Designing a minibinder for copper resistance protein C

The target is copper resistance protein C from a Gammaproteobacteria bacterium.

Target sequence: MNLTKMIKACSCMLIFSSVMLVQAHTALKESTPGDGITIKVAPSHIDLVFNGPVRLIKLDLKAPDHEMPTSFQVQIDPTSNYRVETPNMHPGKFTVEWAAIGADGHTVTNAFSFTVDPNVTGD

Starting binder: YDVYRRFFEEFARDNDPDEDDYDFFIEIAEIIRDQNKKKNGKKSKRSDEEIARYALIILKDRRRSKSSS

Backbone model:
């Protein structure tokens, strides 16, 4: 009796767990500039590509000692692709901090960095 | 805060929100308000009412996800 009830309970848990895994998935798929890269030429824009439609509610571009303006404005309609215009960036390391609301309603907050170095001897 | 509370109270009449719903709504509204100030210079181009409306739409989406399982 007890073993049979335990088997039925486990079966229900497995089905329930599978549904949960499918629903908890919002991530930045790629960015331009990419995280951790060094580029010779300051970009004129930043692109964010998510793994599905999201509402991007925060995007801050930070230089080492100050925050830089961008063209970002919060839009209510979700999309998977965002492009923001950036100002002239002097050589240095820049950090993009962002926050997005995924299709599951959860807030995802993260950051990425890139470096502008005109003297990079890249391979 | 009076605008945001008023909008949330209107939402609450047709829904049954909990404390987590209110905290989420306020958190989202504050993020959007801060972005609106930063990106539009000294003066905000969006009113507190527009920001509250956006935050409610986001809250409604979150609540649908919670109830869909």
């Amino acid at each position: 009796m007890n073993l049979t009830k335990m088997i039925k309970a486990c079966s229900c848990m497995l089905i329930f767990s599978s549904v949960m895994l499918v629903q908890a998935h919002t991530a930045l798929k790629e960015s331009t500039p990419g995280d951790g890269i060094t580029i010779k030429v300051a970009p004129s824009h930043i692109d964010l590509v998510f793994n599905g439609p999201v509402r991007l509610i925060k995007l801050d571009l930070k230089a080492p000692d100050h925050e830089m303006p961008t063209s970002f404005q919060v839009q209510i309609d979700p999309t998977s692709n965002y492009r923001v215009e950036t100002p002239n960036m002097h050589p240095g390391k820049f950090t993009v901090e962002w926050a997005a609301i995924g299709a599951d309603g959860h807030t995802v907050t993260n950051a990425f960095s890139f470096t502008v170095d005109p003297n990079v001897t890249g391979d | 805060y009076d605008v945001y509370r008023r909008f949330f109270e209107e939402f609450a009449r047709d829904n049954d929100p909990d404390e987590d719903d209110y905290d989420f709504f306020i958190e989202i509204a504050e993020i959007i308000r801060d972005q609106n100030k930063k990106k539009n210079g000294k003066k905000s181009k969006r009113s507190d009412e527009e920001i509250a409306r956006y935050a409610l739409i986001i809250l409604k989406d979150r609540r649908r996800s919670k109830s869909s399982s």

All structures and binding effects here are model predictions, and experiments might show something different.

1. What happens when the starting binder takes A55V in helix 3 and S69Q at its tail? Result: a predicted gain. Neither position holds a steady target contact before or after, and binder S65 loses a hydrogen bond to the backbone of target D104. The contacts do not explain the gain, and neither substitution can be credited alone. This mutant becomes the running best.

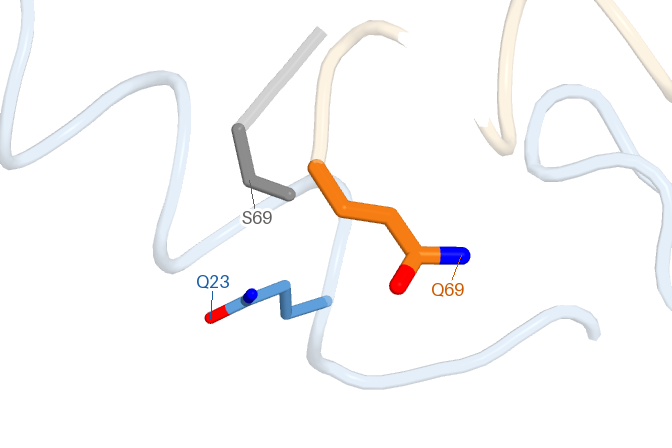
S69Q with target Q23, where, as in all close-ups, the old side chain is gray, the new one orange and target residues blue. Each close-up shows one of several predicted models, with close polar atoms joined by dashes; the discussion ignores those that don't recur across predictions.

2. How does the running best respond to F24M and K38E, both in helix 2? Result: a large predicted loss, with no reliable bound structure. Binder F24 only grazes the target, but K38 forms salt bridges with target D60 and E67. A glutamate there would probably repel both acids, although F24M may share the blame. Both substitutions are dropped.

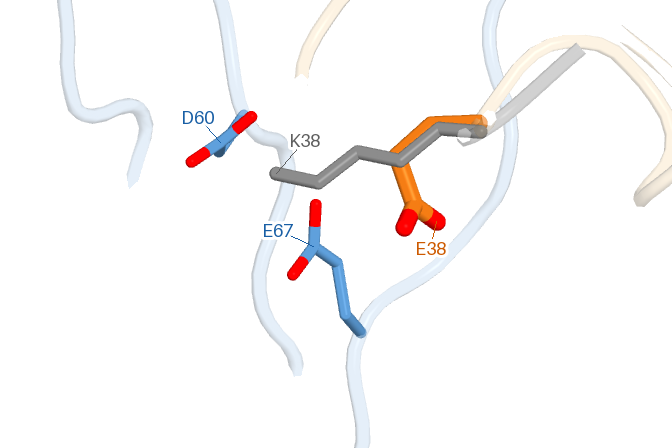
K38E laid onto the earlier design's pose, with target D60 and E67.

3. What does I58F do in helix 3? Result: it is expected to help. The isoleucine rests against target R55 and I101; phenylalanine keeps both and also reaches V74 and I76. The broader ring likely buries more of this nonpolar surface, outweighing binder S65's lost contact with target D104. I58F joins the running best.

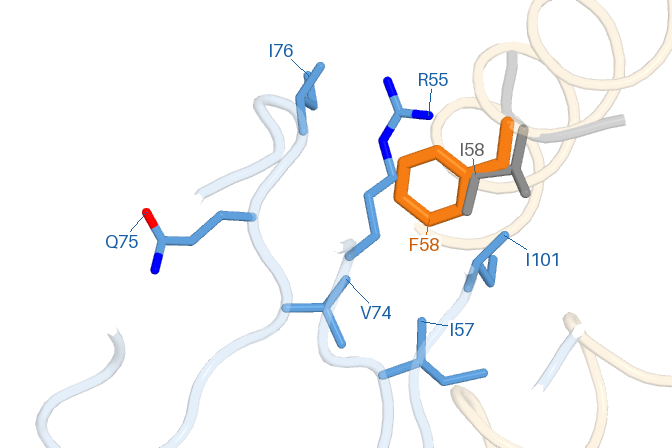
I58F with target R55, I57, V74, Q75, I76 and I101.

4. How does Q35R fare in helix 2? Result: the predicted loss is large. Glutamine lies against target K58 and F72 and hydrogen-bonds to D60 and the L59 backbone. Arginine keeps the F72 and L59 contacts and forms a salt bridge with D60, but lets go of K58. Meanwhile, binder K38 loses its own bridge to D60, and binder K39 and S44 lose target Q73. The longer, charged side chain seems to disrupt its neighbors, so Q35 stays.

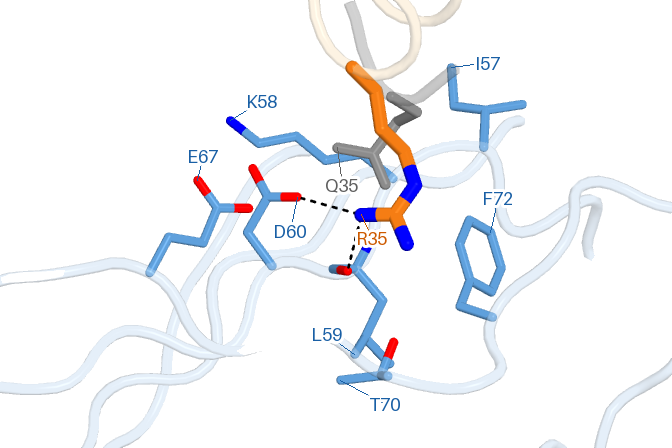
Q35R with target I57, K58, L59, D60, E67, T70 and F72.

5. What follows from I28D in helix 2? Result: it is expected to hurt badly, and the binder cannot be placed with confidence. The isoleucine sits against target I57 and I101. A short, charged aspartate is presumably a poor partner for these two hydrocarbon side chains. The running best keeps I28.

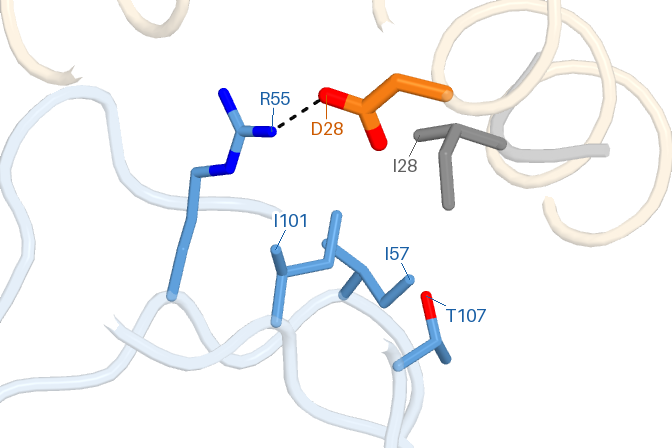
I28D with target R55, I57, I101 and T107.

6. And I32K, one turn further along helix 2? Result: a large predicted loss, with the binding arrangement left uncertain. Binder I32 nestles against target I57 and V74. Lysine would bring a charge to that nonpolar patch, where shedding its surrounding water is probably costly. The substitution is discarded.

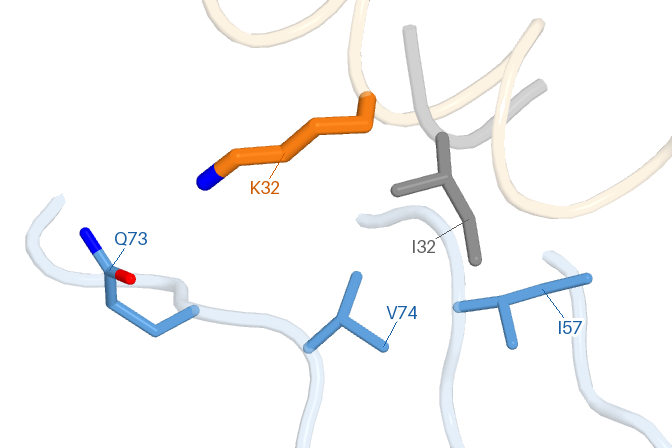
I32K with target I57, Q73 and V74.

7. What if Q35R in helix 2 is paired with D61Q in helix 3? Result: the pair is expected to hurt severely, and no dependable complex emerges. Besides replacing the well-connected Q35, this mutant removes the charge that lets binder D61 form a salt bridge with target R55. Q35R already brings a large predicted loss alone, so the effect of D61Q is unknown. Neither is kept.

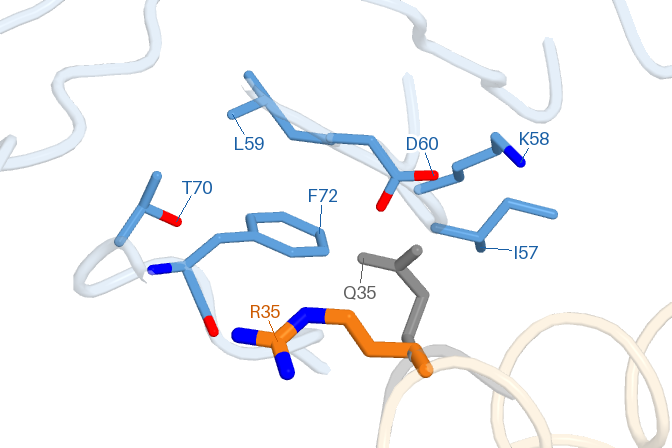
Q35R laid onto the earlier design's pose, with target I57, K58, L59, D60, T70 and F72.

8. What comes of F58H and S65A together in helix 3? Result: a steep predicted loss. Histidine retains target R55 and I101 but gives up V74 and I76, while position 65 loses only glancing contacts with target A103 and D104. Binder I57 also parts from target I76, and binder S44 and R46 from Q73, although K39 gains a hydrogen bond to the target T70 backbone. The smaller, more polar ring is the likelier cause, but this pairing cannot prove it. Both are dropped.

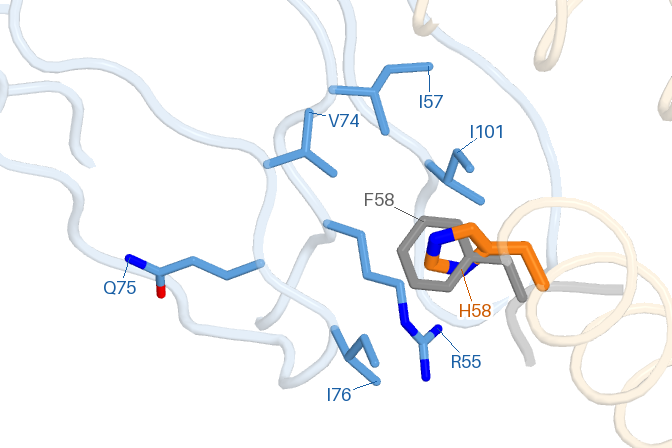
F58H with target R55, I57, V74, Q75, I76 and I101.

9. What is the effect of F24K in helix 2? Result: it is expected to hurt greatly. In the running best, the phenylalanine leans on target I101, whereas lysine finds no steady partner. The binder shifts, making new contacts with target T70 and G105, but I28 leaves target I57, and K39 and S44 leave Q73. The ring may help hold the binder in position, and it stays.

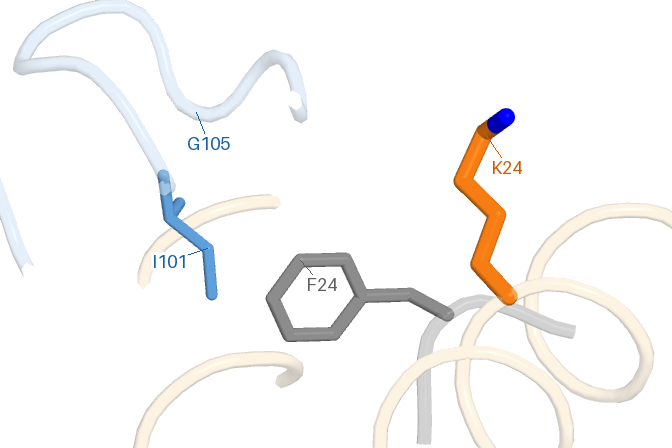
F24K with target I101 and G105.

10. How does R46K, in the loop between helices 2 and 3, compare? Result: the prediction is essentially unchanged. Arginine lies along target Q73 and hydrogen-bonds to the V74 backbone. Lysine merely brushes both, and binder S44 loses its backbone hydrogen bond to Q73. These loop contacts appear to add little, at least while the positive charge remains. The running best retains R46.

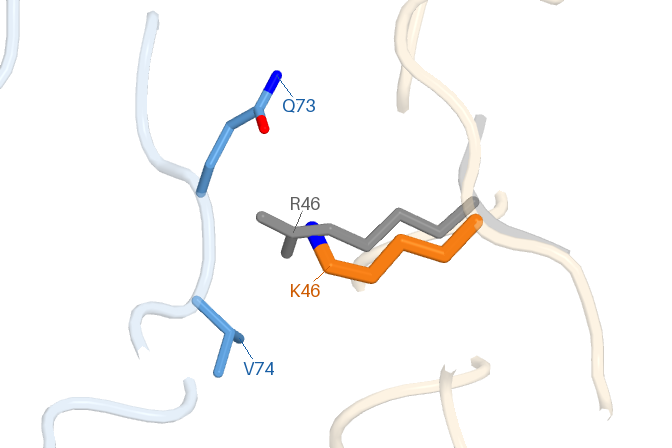
R46K with target Q73 and V74.

11. What about Y1Q, at the binder's N-terminus? Result: a gain is predicted. Neither tyrosine nor glutamine makes steady contact with the target, and the only contact change is the loss of binder S44's backbone hydrogen bond to target Q73. The interface offers no explanation. Y1Q is carried into the running best.

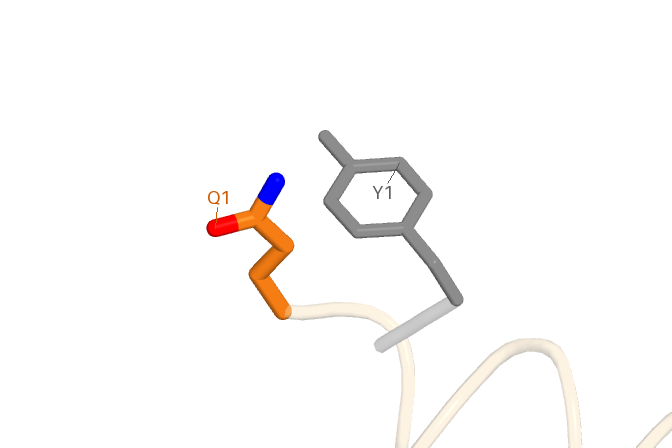
Y1Q, with the old binder laid onto the new pose and no target residue close enough to draw.

12. Where does Y54M in helix 3 lead? Result: to a predicted gain. Tyrosine touches target I76 alone, while methionine touches both V74 and I76. Its flexible, nonpolar chain probably molds to these branched side chains better than a rigid ring does. This mutant is now the running best.

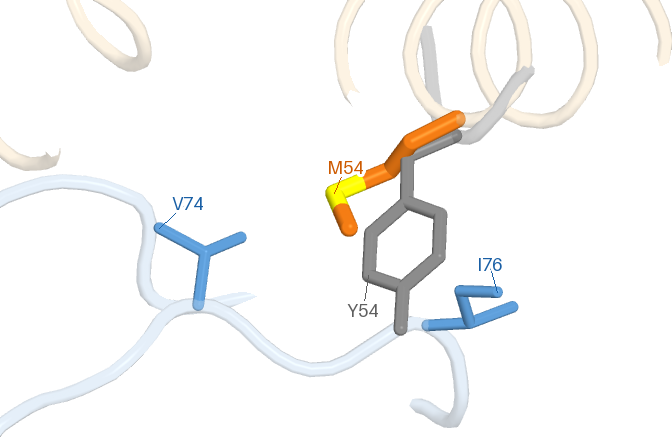
Y54M with target V74 and I76.

13. How does I28D in helix 2 play out in this updated background? Result: it is expected to hurt, though less than before. Aspartate keeps the isoleucine's contacts with target I57 and I101 and adds a hydrogen bond to T107. However, binder F24 trades target I101 for H106, and binder R62 loses its hydrogen bond to the target G105 backbone. The new bond apparently cannot pay for a charge on a nonpolar surface. I28 remains.

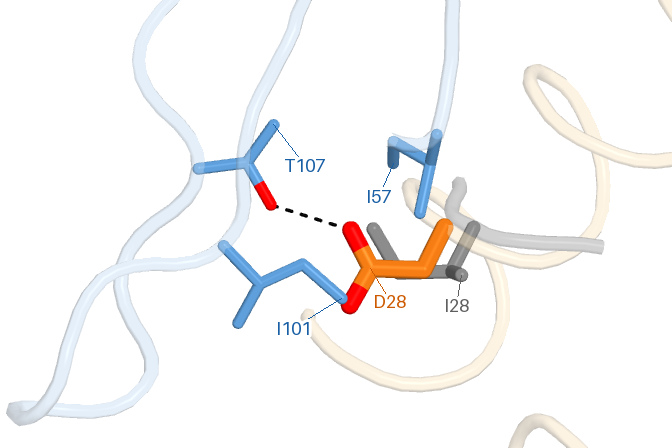
I28D with target I57, I101 and T107.

14. What does S65A in helix 3 do by itself? Result: no appreciable change is predicted. Serine's hydrogen bond to the target A103 backbone gives way to alanine's contact with D104. This position seems tolerant, which points further toward F58H as the trouble in the earlier pair, though the background differs. S65A is not adopted.

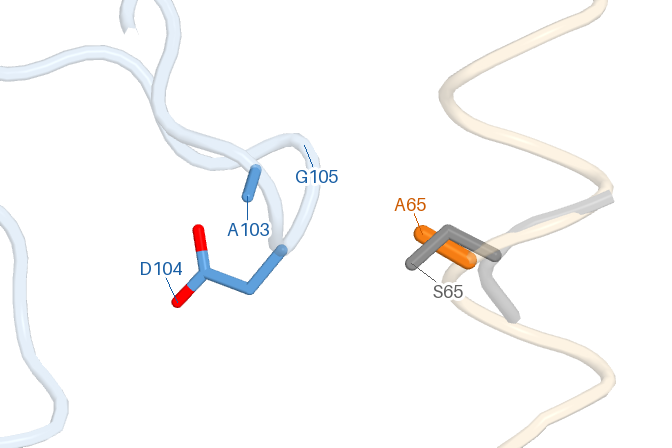
S65A with target A103, D104 and G105.

15. What happens with K39A, in the loop just after helix 2? Result: the prediction holds about level. Lysine hydrogen-bonds to the backbone of target T70 and F72; alanine has no steady contact, and binder R46 stops resting against target Q73. Water may replace such bonds at little cost. The running best is left as it is.

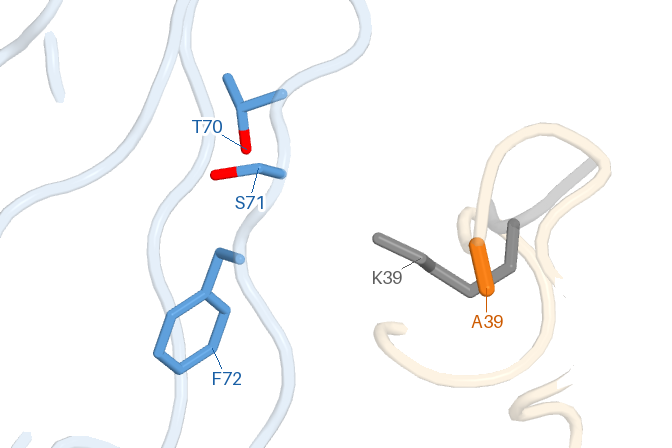
K39A with target T70, S71 and F72.

16. How does M54K fare in helix 3? Result: a predicted loss. Methionine fits against target V74 and I76. Lysine keeps I76 but exchanges the V74 packing for a hydrogen bond to its backbone, and binder R46 loses both its own bond to that backbone and its contact with Q73. The lysine may be displacing R46 while giving up nonpolar contact. M54 stays.

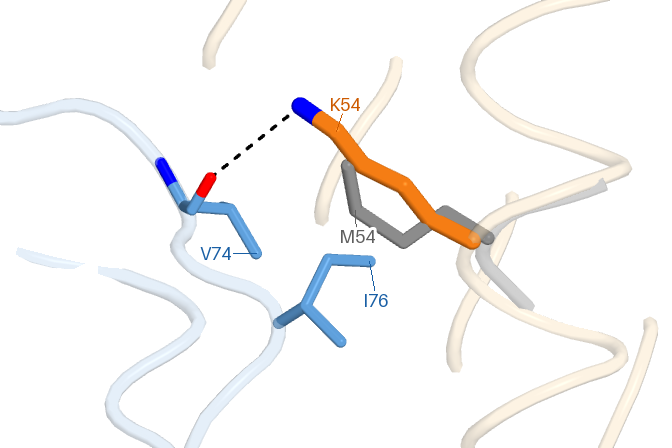
M54K with target V74 and I76.

The best design overall is mutant 12, which carries Y1Q, Y54M, A55V, I58F and S69Q and shows a large predicted gain over the start, with a confidently modelled interface.

Final binder: QDVYRRFFEEFARDNDPDEDDYDFFIEIAEIIRDQNKKKNGKKSKRSDEEIARMVLIFLKDRRRSKSSQ

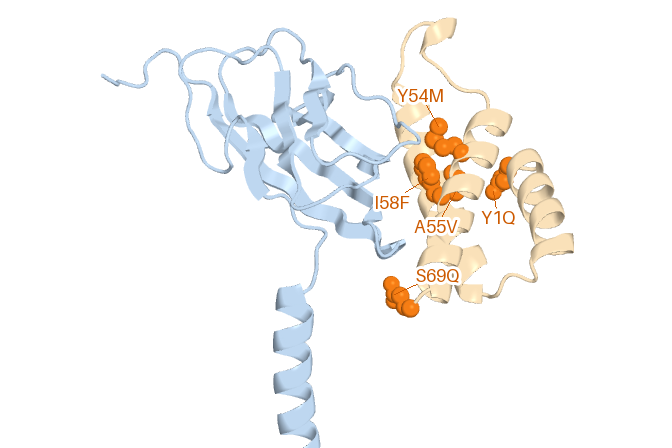
The final complex, with the target pale blue, the binder pale orange and side chains that differ from the start shown as orange spheres.

Against this target, the predictions favor nonpolar coverage of its I57, V74, I76 and I101. The binder supplies this with phenylalanine at 24 and 58, isoleucine at 28 and 32, and methionine at 54, supported by its own I31 and I57, which were never varied. Charges at 24, 28, 32 and 54 are expected to hurt, and histidine at 58 probably does too.

Around that patch, the predictions favor glutamine over arginine at binder position 35, which meets target D60 and the L59 backbone. Binder K38, facing target D60 and E67, and binder D61, facing target R55, look worth keeping for their complementary charges, although neither was changed alone. Binder positions 39, 46 and 65 tolerate the substitutions tried. An added hydrogen bond or salt bridge is best avoided when it costs nonpolar packing or displaces a neighbor's contacts.